Biochemist: How does a nanobody grip a patch of helix and loop where greasy side chains lie among charged and polar ones? Burying the first kind usually pays, while burying the second without partners costs. Our target is a HAD family hydrolase from Caldanaerobacter subterraneus.

Target sequence: MKNFMIEVLMNKGLPFEEVAKEVEEYINYSTGIQTIFQMQWLAERVRQIETAPKEMVNPWEYKDEYNRRLKAVVNRRIESILKKDKRPEDYMVKGSKDFLNYLKKLNLQIYLASGTDFQDVIEETKILGVYDFFDEIVGAPPNKMMSSKDILINKLLNEKHLDARNIVIFGDGKVEIELGRKIGALTIGVASREDELGGIDFIKRERLIKAGAHAIIGDFLEKEQVLKWIGII

Starting nanobody: QVQLQESGGGLVQPGGSLRLSCAASGFTFSSYPGRWYRQAPGEEREFVAFIAGRRVITNYADSVKGRFTISRDNGKNTLYLQMNSLKPEDTAVYFCVALDVDLKESWGQGTQVTVSS

In silico complex, binder last:
């Protein structure tokens, strides 16, 4: 997403250094929101540069182009997995599949909410071999500006009548941590380094602490420690 | 090495109550989760109840919610299942199950519960 936004803004004549800083700050601020809201920001930012042509500021067109480019990356990932050059685990936060398997064996209910389009979330979870761990998956609805995370939380509280104190939220984004704090759930910030899919990224850690996370982890390699923090063991 | 022994089963009339116990050795319910499963004749084993090791987090099969309560006594290293408002469809062998962080399962031998008028 960052490189796409930088390219769009540079093509409108802004200097790289200014664009790169501004985009990085927005991405850090907006982590965990749906793609359409990020593209809405991009469209508004383009409108501010100068007298821009009106046909170039539709957030849904930016989302379609972004998704087209993302699909090319995903297809290379699929190809690498099929050729056995990479394992599915190589594209996930370290230890996460083993952790999900343990939770499933305990018959805990497991839910996934993502700002990614629902169909793409389903396909990715199947490719990564984790689809069957989730009792329900909620992604961004097509052509609608609705929060998948709010949709899931509302369902858990109002339809399934779950007590928020019995909900644990794992998230790497400000949005899900703040939402969990608002409803009284236990919140665990996942501050993984993007290049390693593990360990602690200091910037993410500070953002998630400020959002109110009850604990911070870098990955799921220390499964026992995570289980102790959430009170399972 | 892990040993689980269920007790407290028996014959009871519909609407009655029973309390099952599971004594453990080589395993601690105070630190690790405990679970109950059941198996009716000719059927597959089905999940009944779960309790977390340290935190008070429980989960129940829909068929027993509101009627069954899982609990533990850490001083006796014993898991319990309080079964109220029993129905004929609750007739089964009830198993205590332990699962450690390495996904190693240990099962008790089971205790028979029969609900019949």
């Amino acid at each position: 997403m960052k490189n796409f936004m930088i390219e769009v803004l540079m093509n409108k004549g802004l200097p790289f250094e200014e664009v790169a800083k501004e985009v990085e700050e927005y991405i850090n601020y907006s982590t965990g929101i749906q793609t359409i809201f990020q593209m809405q920001w991009l469209a508004e930012r383009v409108r501010q540069i100068e007298t821009a042509p009106k046909e170039m500021v539709n957030p849904w067109e930016y989302k379609d182009e972004y998704n087209r480019r993302l699909k090319a990356v995903v297809n290379r990932r699929i190809e690498s997995i099929l050729k056995k050059d990479k394992r599915p685990e190589d594209y996930m936060v370290k230890g996460s599949k083993d952790f999900l398997n343990y939770l499933k064996k305990l018959n805990l209910q497991i839910y996934l909410a993502s700002g990614t389009d629902f169909q793409d979330v389903i396909e990715e979870t199947k490719i990564l071999g984790v689809y069957d761990f989730f009792d329900e998956i909620v992604g961004a609805p097509p052509n609608k500006m609705m929060s998948s995370k709010d949709i899931l939380i509302n369902k858990l509280l109002n339809e399934k009548h779950l007590d928020a104190r019995n909900i644990v939220i794992f998230g790497d984004g400000k949005v899900e941590i703040e939402l969990g704090r608002k409803i009284g759930a236990l919140t665990i910030g996942v501050a993984s380094r993007e290049d390693e899919l593990g360990g602690i990224d200091f910037i993410k850690r500070e953002r998630l602490i400020k959002a109110g996370a009850h604990a911070i982890i870098g990955d799921f390699l220390e499964k026992e420690q995570v289980l102790k923090w959430i009170g399972i063991i | 090495q892990v040993q689980l022994q269920e007790s407290g089963g028996g014959l009871v009339q519909p609407g009655g109550s029973l309390r099952l116990s599971c004594a453990a050795s080589g395993f601690t319910f105070s630190s690790y989760p405990g679970r109950w499963y059941r198996q009716a004749p000719g059927e597959e084993r089905e999940f009944v109840a779960f309790i977390a090791g340290r935190r008070v987090i429980t989960n129940y099969a829909d068929s027993v919610k509101g009627r069954f309560t899982i609990s533990r006594d850490n001083g006796k290293n014993t898991l319990y299942l309080q079964m109220n408002s029993l129905k004929p469809e609750d007739t089964a062998v009830y198993f205590c199950v332990a699962l450690d962080v390495d996904l190693k399962e240990s099962w008790g031998q089971g205790t028979q519960v029969t609900v019949s008028s």

Structural biologist: Every structure and every shift in binding here is a computational prediction, unconfirmed by measurement. Numbering runs sequentially along each chain, with no antibody scheme. The starting nanobody, which has no reliably modelled pose, is our initial reference.

Biochemist: What does R35K/G53A do to the binder?

Structural biologist: It is expected to help, and becomes the reference. A defined pose emerges. In CDR1, K35 hydrogen-bonds to the target's N107 and the backbone of K105, and lies against L106. In CDR2, A53 forms backbone-to-backbone hydrogen bonds with the target's G231 and I232 and rests on I233. Both ends of the site are engaged, though this candidate cannot divide the credit between its mutations.

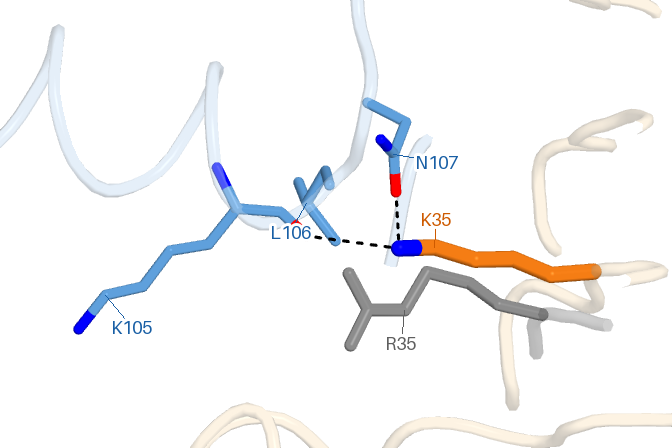
R35K beside target K105, L106 and N107, with the old side chain gray, the new one orange and target residues blue. Only one of the repeated predictions is pictured each time, with dashes for its possible hydrogen bonds; some don't hold up in repeat predictions, and the text doesn't count them.

Biochemist: And A52V, in CDR2?

Structural biologist: The predicted effect is negative, so A52 stays. The alanine sits against the target's I232, whereas with valine the binder has no dependable placement. I infer that a branched side chain is too bulky there.

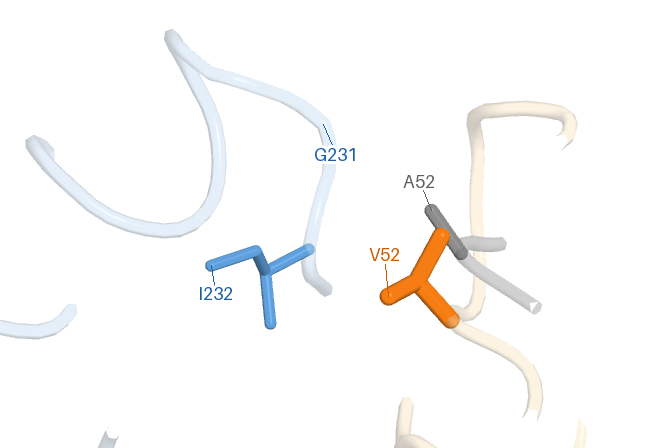
A52V with target G231 and I232.

Biochemist: How about A53S/V101I?

Structural biologist: Predicted binding is essentially unchanged, and the reference stands. S53 keeps alanine's contacts and adds hydrogen bonds to the backbone of target G231 and I233. In CDR3, I101 retains valine's backbone hydrogen bond to target Y102 and its contact with K228, while also reaching E224 and I233. However, the binder's R55 loses its hydrogen bond to the backbone of target I230. Gains and losses may cancel.

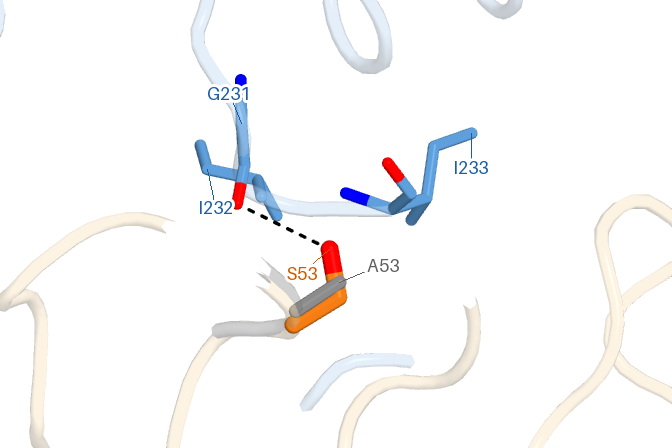
A53S with target G231, I232 and I233.

Biochemist: What happens with P33R, in CDR1?

Structural biologist: It is predicted to destabilize the complex severely, and is dropped. Proline nestles against the target's I233; with arginine, no convincing pose remains. A long, charged side chain probably fits badly in this nonpolar spot.

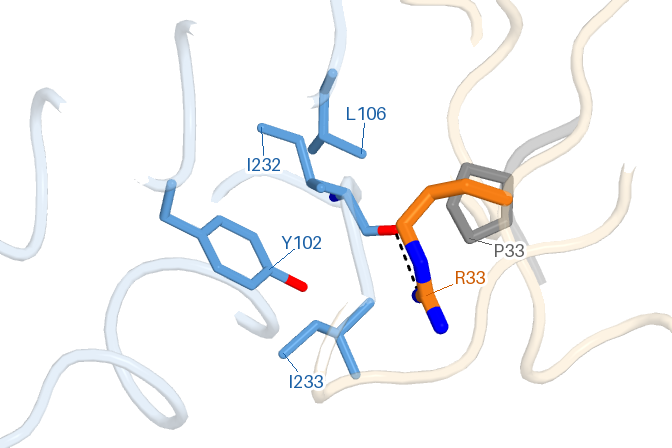
P33R with target Y102, L106, I232 and I233.

Biochemist: Where does S31F/F50Y lead?

Structural biologist: To a far poorer predicted binder, so neither mutation is kept. In the reference, S31 of CDR1 only grazes the target's I233, while F50 of CDR2 lies across its L106 and L108. The candidate cannot be placed reliably. The added ring at 31 might crowd the interface, or the new hydroxyl at 50 might be buried without a partner; either could be responsible.

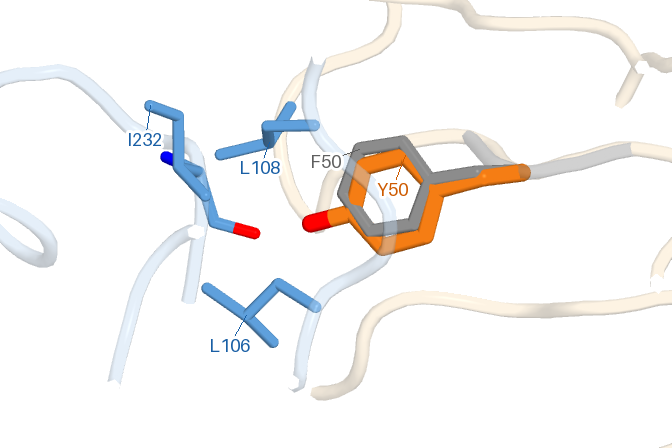
F50Y, with the variant laid onto the earlier design's pose, beside target L106, L108 and I232.

Biochemist: What about V56E, in CDR2?

Structural biologist: That is expected to hurt, and valine stays. V56 merely brushes the target's N166, yet glutamate leaves the pose uncertain. So faint a contact does not explain the loss.

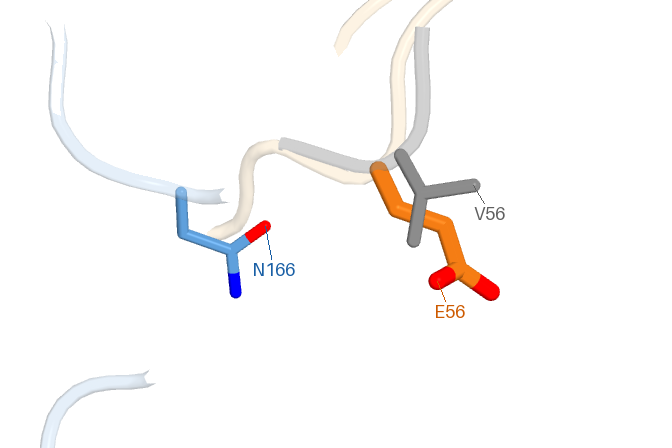
V56E with target N166.

Biochemist: And P33A?

Structural biologist: The predicted effect is positive, making this the reference. Where proline pressed on the target's I233, alanine only skims I232 and I233. Elsewhere, the binder's V101 gains contact with target E224, and R55 loses a backbone hydrogen bond with target G231. Perhaps the smaller residue lets the surrounding loops settle more comfortably.

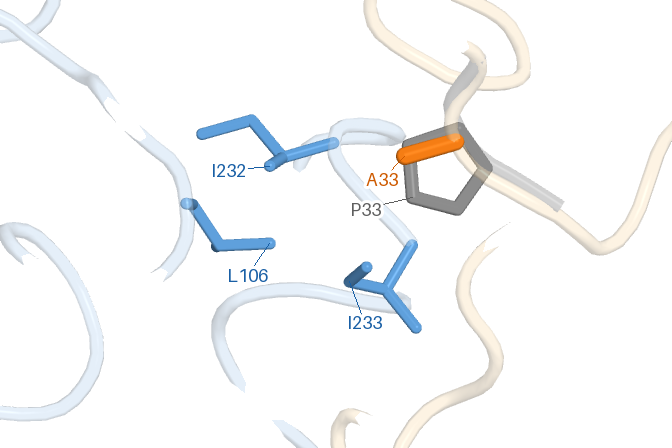
P33A with target L106, I232 and I233.

Biochemist: How does L99I fare, in CDR3?

Structural biologist: It is predicted to stabilize the complex, and joins the reference. Leucine makes only glancing contact with the target's L106 and I233, whereas isoleucine sits firmly against L106. The two are isomers, so the gain probably comes from shape, with branching nearer the backbone putting carbon where L106 can meet it.

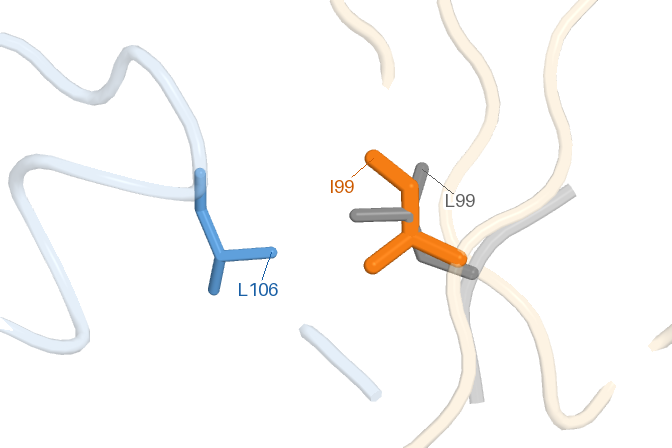
L99I with target L106.

Biochemist: What does A53G do?

Structural biologist: It is expected to hurt badly, so A53 remains. Glycine keeps the backbone hydrogen bonds to target G231 and I232 but loses the contact with I233. This isolates the value of alanine's methyl group, which probably both covers I233 and restrains the loop. Serine also has a carbon there, consistent with its apparent tolerance.

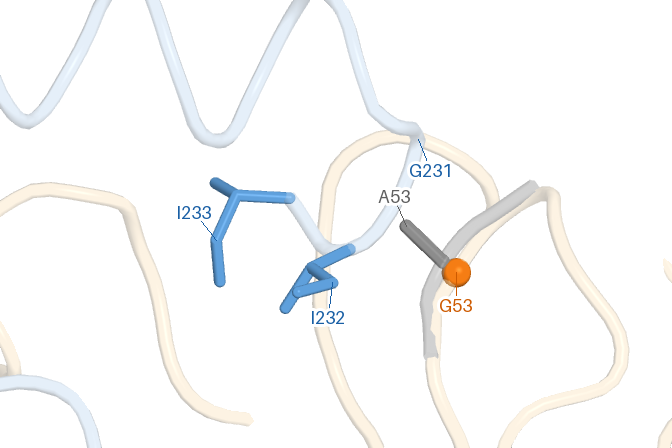
A53G with target G231, I232 and I233.

Biochemist: And A33V?

Structural biologist: That is a much poorer predicted binder, and we keep alanine. Valine turns a light touch into closer contact with the target's L106 and I233, but the binder's I57 loses contact with target N166. Its bulk may prop the surfaces apart. With alanine ahead of proline, and valine and arginine both costly, position 33 seems short of room.

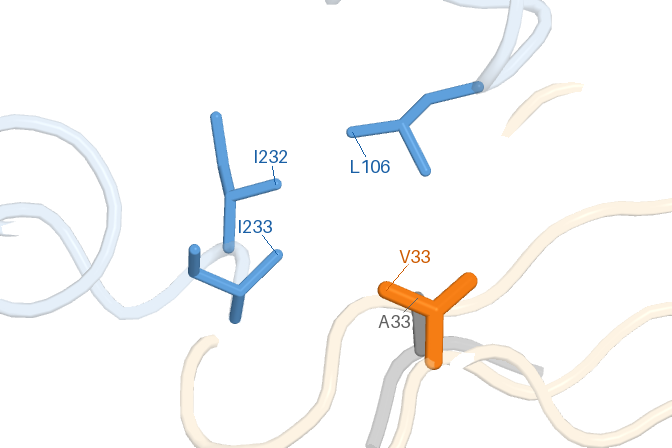
A33V with target L106, I232 and I233.

Biochemist: What comes of R55A, in CDR2?

Structural biologist: It is expected to help, and is carried forward. Arginine lies along the target's I230 and G231 and hydrogen-bonds to the I230 backbone. Alanine gives up I230, stays against G231 and restores the backbone hydrogen bond to it. The binder also loses I57's contact with target N166 and N59's hydrogen bond to target Q109. A snug main-chain fit may outweigh those losses.

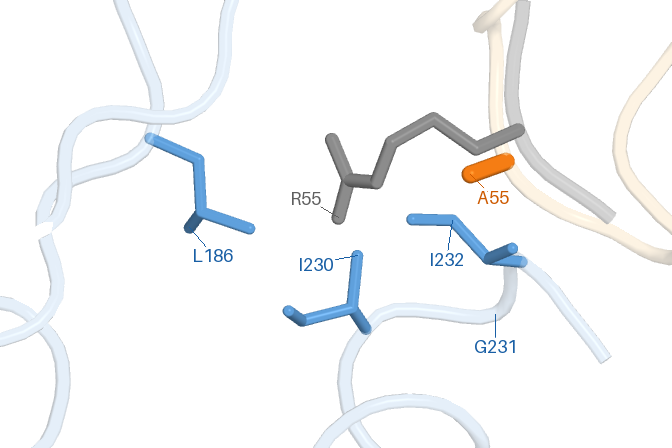
R55A with target L186, I230, G231 and I232.

Biochemist: And A55G?

Structural biologist: The predicted effect is strongly negative, so A55 stays. Alanine's contact and hydrogen bond with target G231 vanish, and glycine makes no lasting contact of its own. The binder's R54 also loses its hydrogen bond to the backbone of target I233, and V101 parts from target K228. Glycine's flexibility plausibly loosens a loop that either alanine or arginine can hold in shape.

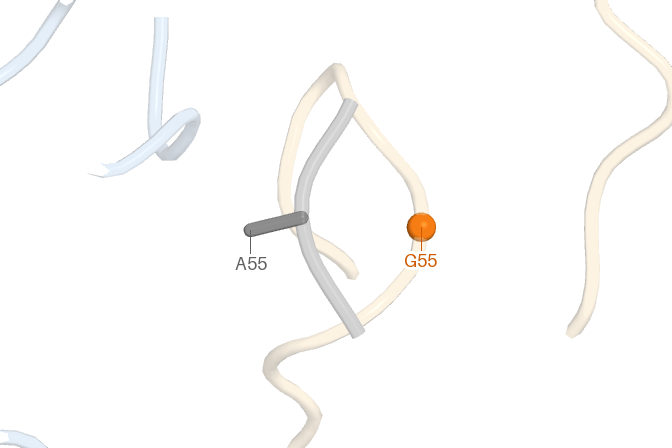
A55G, with the old binder laid onto the new pose and no target residue close enough to be drawn.

Biochemist: What about F50L/V56T?

Structural biologist: The pair is predicted to destabilize the complex greatly, and the reference is unchanged. Phenylalanine spans the target's L106 and L108, while leucine reaches only L108. T56, like valine, brushes target R165 and N166, and now also I230. The binder's A55 comes away from target G231, and V101 from K228. Poorer coverage of the leucines is a plausible cause, but threonine could contribute.

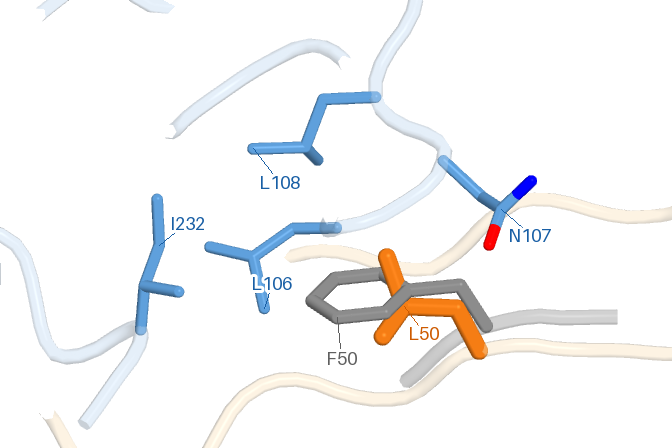
F50L with target L106, N107, L108 and I232.

Biochemist: And F50K?

Structural biologist: It is expected to hurt severely, so F50 is retained. The contacts with target L106 and L108 disappear, and the nanobody adopts a different pose in which lysine just grazes I233. A flexible, charged side chain seems a poor substitute for a flat, nonpolar ring.

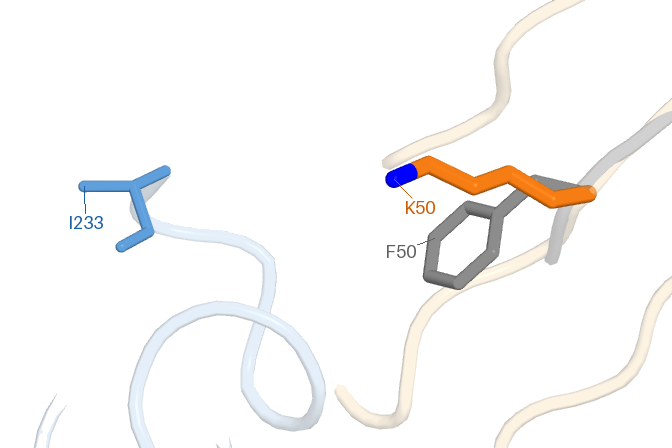
F50K, with the old binder laid onto the new pose, beside target I233.

Biochemist: Which design comes out best overall?

Structural biologist: The one carrying P33A/R35K/G53A/R55A/L99I. It is a far better predicted binder than the start, with a confidently modelled interface.

Final nanobody: QVQLQESGGGLVQPGGSLRLSCAASGFTFSSYAGKWYRQAPGEEREFVAFIAARAVITNYADSVKGRFTISRDNGKNTLYLQMNSLKPEDTAVYFCVAIDVDLKESWGQGTQVTVSS

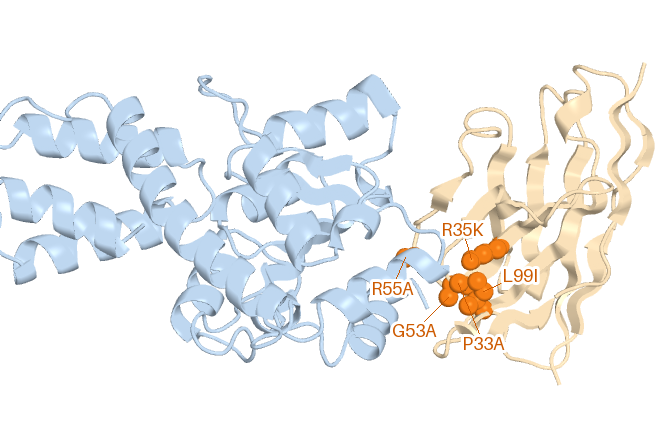
The whole final complex, with the target pale blue, the binder pale orange and side chains that differ from the start as orange spheres.

Biochemist: So what does this target want from a binder?

Structural biologist: The predictions favor nonpolar cover for the target's L106, supplied by the binder's F50, I99 and L103, with F50's ring also reaching L108. They favor hydrogen-bonding partners for target N107, here K35, Y37 and N59. At the target's C-terminal end, they favor main-chain pairing through binder residues 53 to 55, with alanines at 52, 53 and 55 fitting closely against G231 to I233. The binder's V101 adds a backbone hydrogen bond to target Y102.

They argue against bulk at binder positions 33 and 52, glycine at 53 or 55, lysine at 50 and glutamate at 56. Near the target's tail, a methyl group is often enough, and extra contacts do not guarantee stronger predicted binding.